Target, a DUF4926 domain-containing protein from Brevundimonas: MIEELDVVALVADLPDLGLKKGERGTVVMMLDPARFLAEFADERGVERATPTLSAEDVEVVWRAADHRAPDRRAAG

Starting nanobody, numbered sequentially along the chain: QVQLQESGGGLVQPGGSLRLSCTASESFFSILVMGWYRQISGKERELVARIAMRSGITDYSDSVKGRFTITRDNTKNTVYLQMNSLKRGDTAVYYCNAIIRRGGIAYRIWGQGTQVTVSS

Co-folded model of the target and the binder:
């Protein structure tokens, strides 16, 4: 189940947006239980795209449910 | 450190209107989403309205749709909540909320809250 501030990774390229499989985005707004707005930013934090996605477009790589920011270090 | 500066609360009669504002103060970060949550006494904090600052996509709770309108001013990192047709059930502390990004890290911040009281 996807929740706000979860980190998700694309399961396929989104060429219309210049995004590739495996790129990570942050869930910033749940629109309904199945659809959400995710922000993809470059390494400096500048927004590249903020598409509306559904659960089938992504895999959850980190859950925000523990009220902590994800640890982005390897193995983390 | 980012802080949210809130204003616009108060006392109003049923059927009246109020306008809240919230400004994210300075810093080197991106503001992704801003909006309002409220806490009715004895209940958990709930969404009222929020807006994605770049896209303009909005999200309203069912209880306020058609009565409240959220708008943004990206040049000032500010959002406004126009609250019309207020009901006694809208009485709550209203908290500004923002999702911000600094570097690769996104997190949620909260304002201190402002009281809105709808009473005759």

All structures and binding outcomes described here are computed from models of the interface, and none is measured.

## Trial 1: R50->F

Judged against the starting design, the first parent, R50->F in CDR2 confers greatly diminished predicted binding. The arginine forms a salt bridge with target E4, lies against M29 and hydrogen bonds to the backbone of M30. The variant cannot be placed reliably, plausibly because phenylalanine offers no positive charge to pair with E4. R50 is retained.

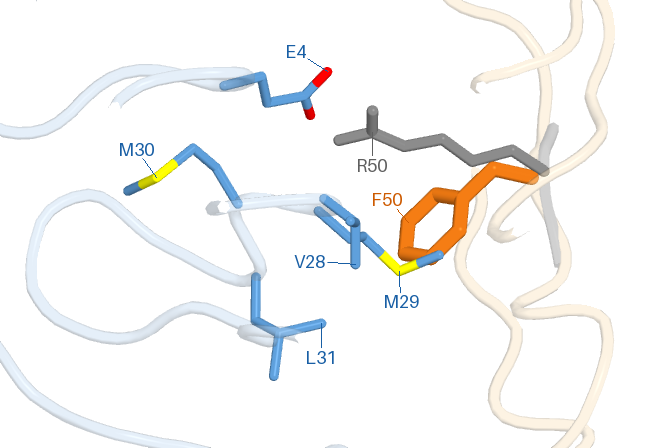
R50->F laid onto the parent's pose, with the old side chain in gray, the new one in orange and target residues, including E4, M29 and M30, in blue. Throughout, dashed lines are the polar contacts of just the one model drawn; only those that persist from model to model count as bonds in the text.

## Trial 2: A52->W and G103->S

The predicted effect of A52->W in CDR2 with G103->S in CDR3 is strongly negative. Binder A52 only grazes target M29 and L37, while G103 has no persistent partner. No dependable binding mode emerges for the variant. Tryptophan may be too bulky, or serine may restrict a loop that needs glycine's flexibility, but the trial cannot separate these causes. Both mutations are dropped.

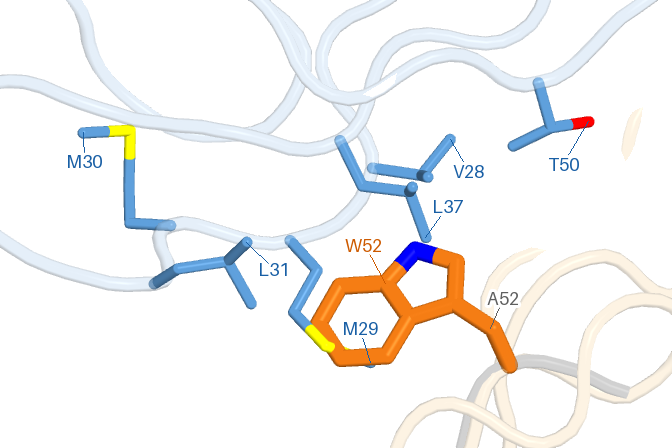
A52->W laid onto the parent's pose, near target M29, L31 and L37.

## Trial 3: A106->V

In the A106->V variant, modelled recognition of the target is better. Alanine at this CDR3 position scarcely reaches target T26, whereas valine rests against it, and binder R101 gains packing with target E39. The added methyl groups probably fill space beside the threonine. This variant becomes the parent.

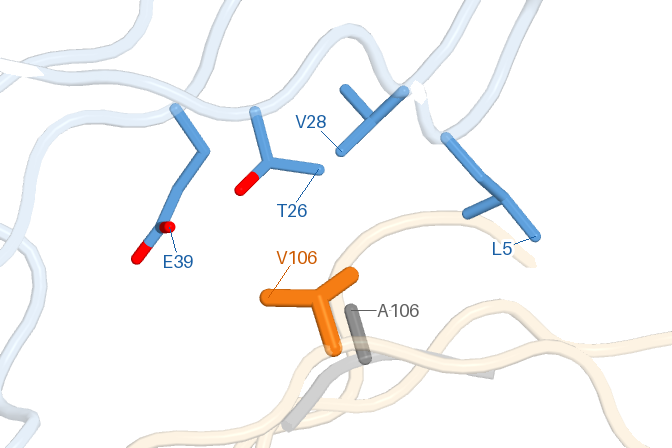
A106->V with target L5, T26, V28 and E39.

## Trial 4: V106->P and Y107->L

The CDR3 variant carrying V106->P and Y107->L shows a loss in predicted affinity. Proline extends the contact with target T26 to L5, V7 and W62, while leucine, like tyrosine, only brushes L5. The binder shifts and picks up other packing, but its L32 and R101 both lose contact with target E39, salt bridge included. The new nonpolar contacts apparently fail to repay that loss, and the parent stands.

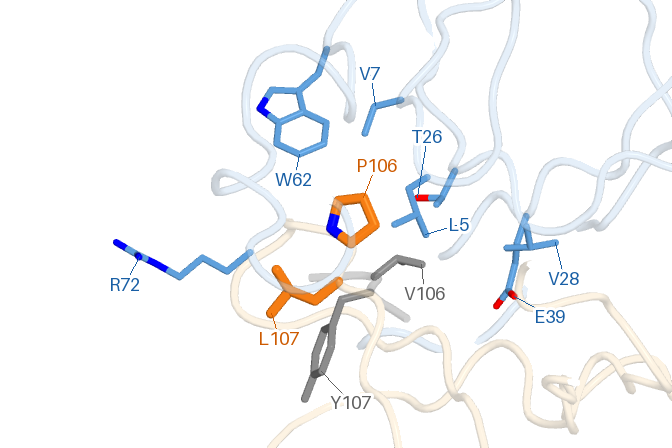
V106->P and Y107->L with target residues including L5, V7, T26 and W62.

## Trial 5: L32->N

The L32->N variant's computed binding falls far below the parent's. In CDR1, L32 lies against target E39, and with asparagine there the binder has no well-defined placement. Exchanging a nonpolar side chain for an amide may cost packing in this background, although there are no new contacts to test that reading. The mutation is not carried forward from this trial.

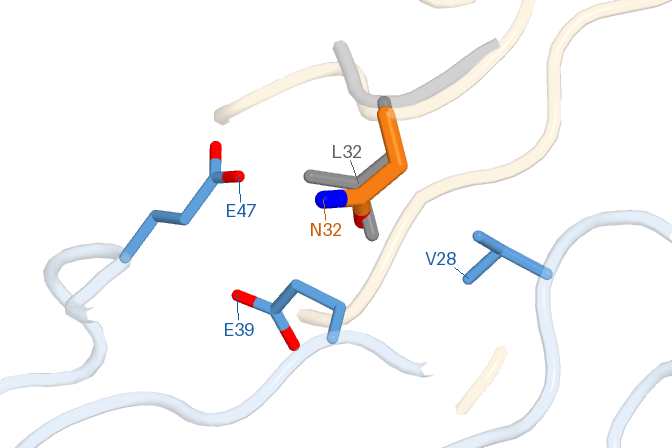
L32->N laid onto the parent's pose, near target V28, E39 and E47.

## Trial 6: S55->Q

Relative to the parent, S55->Q in CDR2 confers improved predicted binding. Serine makes no lasting contact, but glutamine reaches target T50, and nearby binder I57 settles against target L37. The longer side chain seems to bring more of this loop into use. Q55 joins V106 in the new parent.

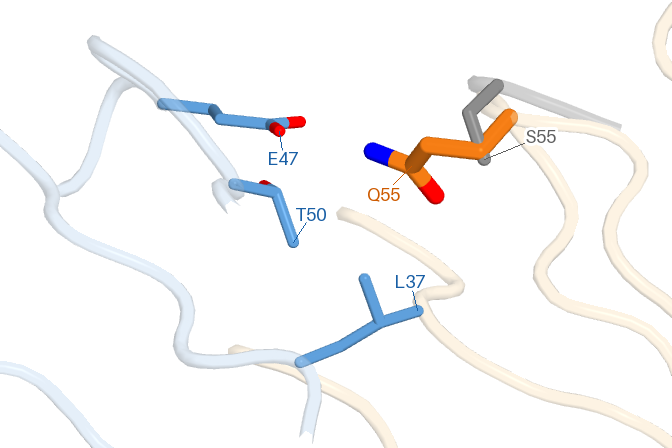
S55->Q with target L37, E47 and T50.

## Trial 7: Q55->T and V106->T

The effect of Q55->T with V106->T on modelled binding is strongly negative. The threonines keep the respective contacts with target T50 and T26, and binder Y107 gains one with target R72, but binder R101 loses its packing against target E39. These modest changes do not readily explain so large a fall, and neither mutation can be blamed alone. The parent is kept.

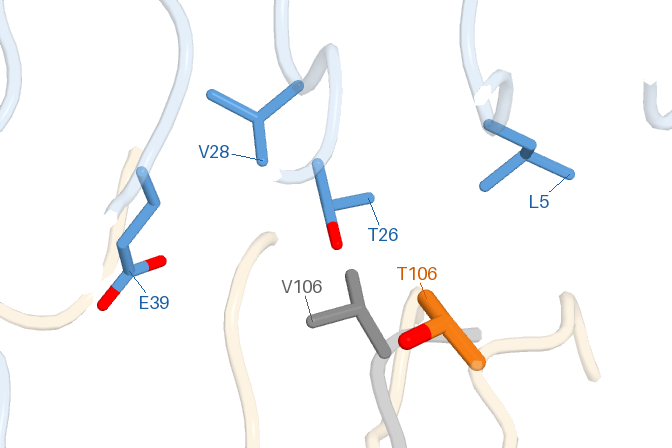
V106->T with target L5, T26, V28 and E39.

## Trial 8: R101->G and I109->L

With R101->G and I109->L in CDR3, predicted recognition of the target is much poorer. Binder R101 lies along target E39, A41 and G45 and forms a salt bridge with E39, all of which glycine gives up. Position 109 has no persistent contact with either side chain. The missing arginine is therefore the likelier cause, though this trial alone does not isolate it. Neither mutation is kept.

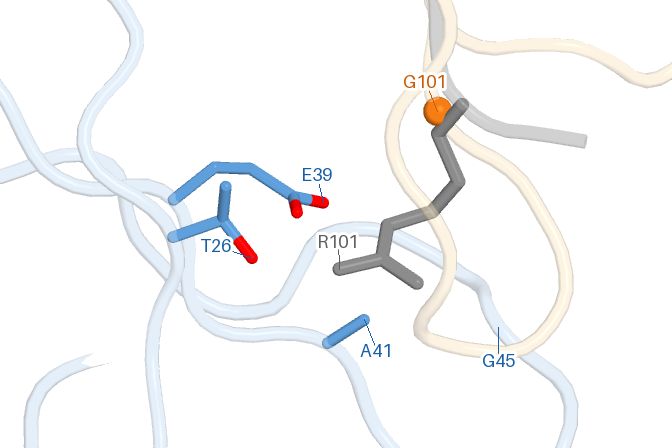
R101->G with target T26, E39, A41 and G45.

## Trial 9: I99->F and R108->K

The CDR3 variant combining I99->F and R108->K shows a large loss in computed affinity. Phenylalanine keeps isoleucine's contacts with target L5 and V28 and also meets E4. Lysine lies against target L5, and the salt bridge that R108 makes with E4 disappears. The ring may crowd the glutamate, or lysine may be unable to reproduce arginine's geometry despite sharing its charge. The parent stands.

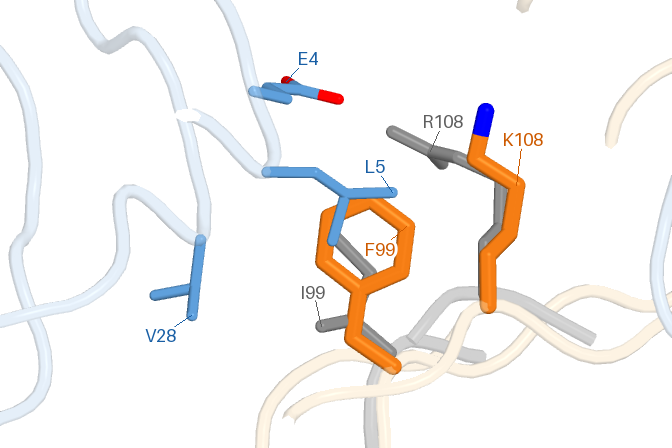
I99->F and R108->K with target E4, L5 and V28.

## Trial 10: Y107->K

The Y107->K variant's predicted binding roughly parallels the parent's. Both side chains at this CDR3 position merely skim target L5, which may be why replacing an aromatic ring with a charged chain matters so little. The mutation is not adopted.

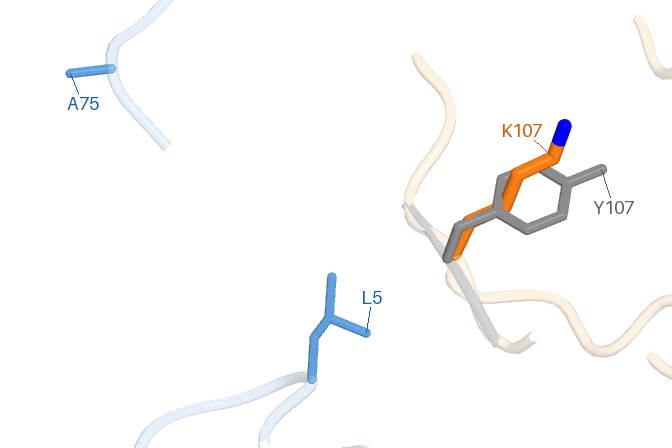
Y107->K with target L5 and A75.

## Trial 11: I109->L

Judged against the parent, I109->L confers essentially no change in modelled binding. Neither isomer engages the target steadily, and the parent is retained. Because this mutation is harmless alone in the same background, the large loss in trial 8 can reasonably be assigned to R101->G.

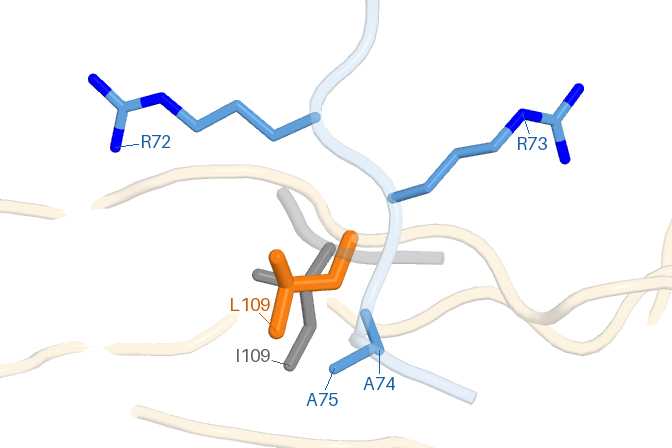
I109->L with target R72, R73, A74 and A75.

## Trial 12: L32->N and Y107->V

The predicted effect of L32->N with Y107->V is strongly positive. Asparagine preserves leucine's packing against target V28 and E39 and adds a hydrogen bond to E39, while valine gives up tyrosine's faint contact with target L5. The binder shifts, so that its S30 hydrogen bonds to target E39 and its R54 gains a salt bridge to E39 and a hydrogen bond to target T50. Binder Q55, I57 and I99 lose packing with target T50, L37 and L5, respectively.

A polar network around the E39 carboxylate appears to outweigh the lost packing. Yet L32->N alone fares very badly in trial 5, so its value seems to depend on V107, on the Q55 acquired since, or on both. The two mutations pass together into the new parent.

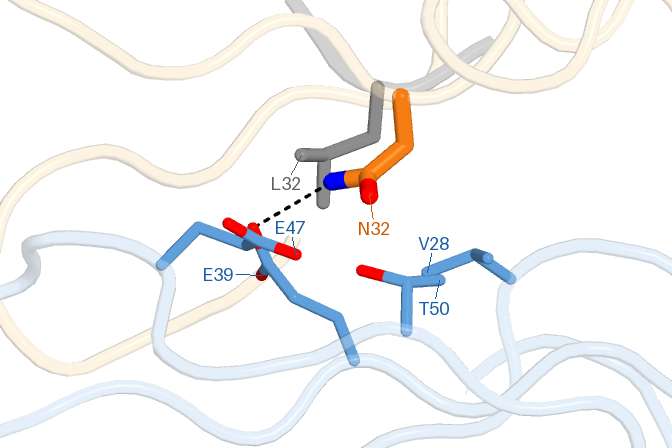
L32->N with target V28, E39, E47 and T50.

## Trial 13: R50->K

In the R50->K variant, computed recognition of the target is about the same. Lysine maintains both the salt bridge with target E4 and the packing against M29, and binder I99 regains contact with target L5. Set beside the phenylalanine of trial 1, this suggests that position 50 needs a positive charge on a long, flexible chain. With no clear gain, the parent keeps R50.

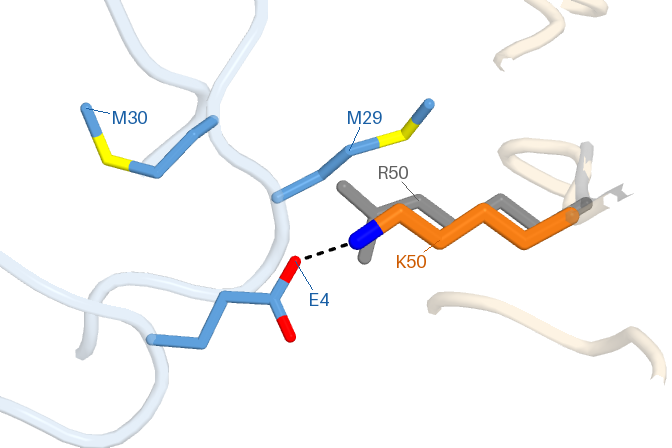
R50->K with target E4, M29 and M30.

## Trial 14: R54->N

The CDR2 variant R54->N shows a loss in predicted affinity. Arginine forms salt bridges with target E39 and E47 and a hydrogen bond with T50, whereas asparagine holds no steady contact. Binder N32 also loses packing with target E39, and binder Q55 its hydrogen bond to the target backbone at T50. The short, neutral amide probably lacks both the reach and the charge for this acidic patch. R54 stays.

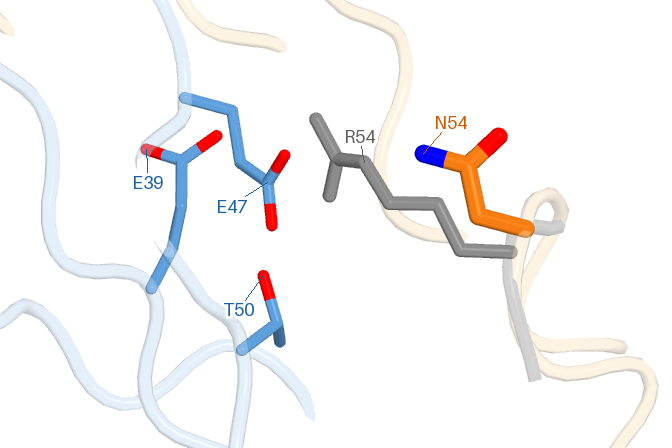
R54->N with target E39, E47 and T50.

## Trial 15: R101->Y

The R101->Y variant underperforms the parent in modelled binding by a wide margin. Arginine supplies a salt bridge to target E39 and packing along E39, A41 and G45, while the tyrosine variant finds no reliable placement. Since neither glycine nor a large aromatic residue substitutes, the combination of charge and slender shape is likely to matter. R101 is retained.

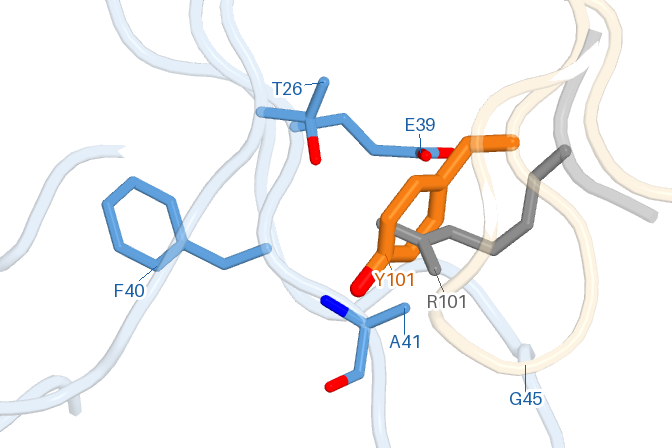
R101->Y laid onto the parent's pose, near target E39, A41 and G45.

## Trial 16: Q55->H

Compared with the parent, Q55->H confers sharply diminished predicted binding. Glutamine here touches target L37 and hydrogen bonds to the backbone of T50. Histidine instead lies against target E39 and E47 and hydrogen bonds to E47. The pose shifts, and although binder I57 regains target L37, binder N32 loses its hydrogen bond to E39. The new contacts seem to disturb a more valuable arrangement, and the mutation is dropped.

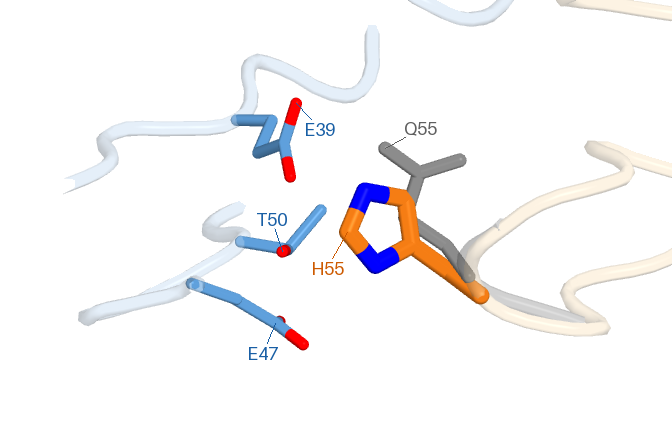
Q55->H with the parent laid onto the new pose, near target E39, E47 and T50.

## Trial 17: I57->V and I99->L

The computed effect of I57->V in CDR2 with I99->L in CDR3 is strongly negative. Valine all but loses isoleucine's contact with target L31, while leucine keeps target V28 and adds L5. Binder Q55 and V106 gain some packing, but N32 no longer packs against target E39, and R54 loses its bonds to target E39 and T50. Even conservative mutations may thus unsettle the polar network, though their separate roles are unresolved. The parent stands.

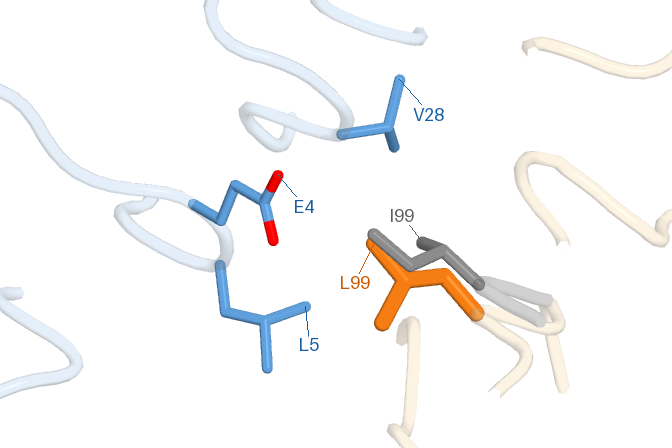
I99->L with target E4, L5 and V28.

## Trial 18: R54->H

In the R54->H variant, predicted recognition of the target is poorer. Histidine hydrogen bonds to target E47, but arginine's salt bridges to E39 and E47 and its hydrogen bond to T50 are gone. Histidine is shorter and mostly uncharged at neutral pH, so it probably falls short for the same reasons as asparagine. R54 is kept.

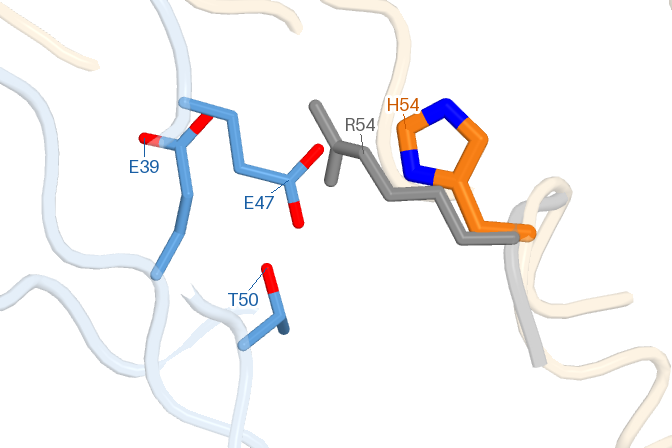
R54->H with target E39, E47 and T50.

## The final design and the target's preferences

The best design overall is that of trial 12, which carries L32->N, S55->Q, A106->V and Y107->V. Its interface is modelled with confidence, and it is predicted to bind far better than the starting nanobody.

Final sequence: QVQLQESGGGLVQPGGSLRLSCTASESFFSINVMGWYRQISGKERELVARIAMRQGITDYSDSVKGRFTITRDNTKNTVYLQMNSLKRGDTAVYYCNAIIRRGGIVVRIWGQGTQVTVSS

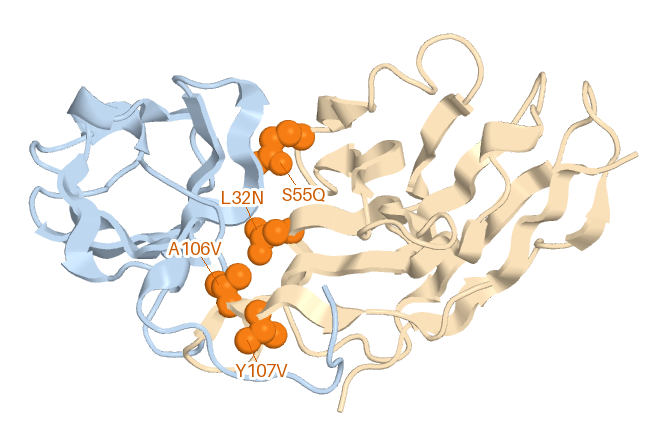
The final complex, with the target in pale blue, the binder in pale orange and the side chains that differ from the start as orange spheres.

The predictions favor a binder that meets the target's glutamates with long, positively charged side chains. Target E39 is central, receiving salt bridges from binder R54 and R101 and hydrogen bonds from binder S30 and N32, while R54 also reaches target E47. Target E4 pairs with binder R50 and R108, and lysine serves about as well at position 50. Glutamine is preferred at binder position 55, beside target L37 and T50, and N32 is favored only in the tested background containing Q55 and V107.

Around these polar contacts, the models favor compact aliphatic side chains: binder V33 against target V28 and M29, I57 against target L31, I99 against target V28 and V106 against target T26. Binder positions 107 and 109 make little contact and tolerate the single mutations tried. The changes to avoid, on these predictions, are removing the charge at binder positions 50, 54 or 101, introducing rings into the close-fitting parts of the interface, and gaining extra packing at the expense of the bonds to target E39.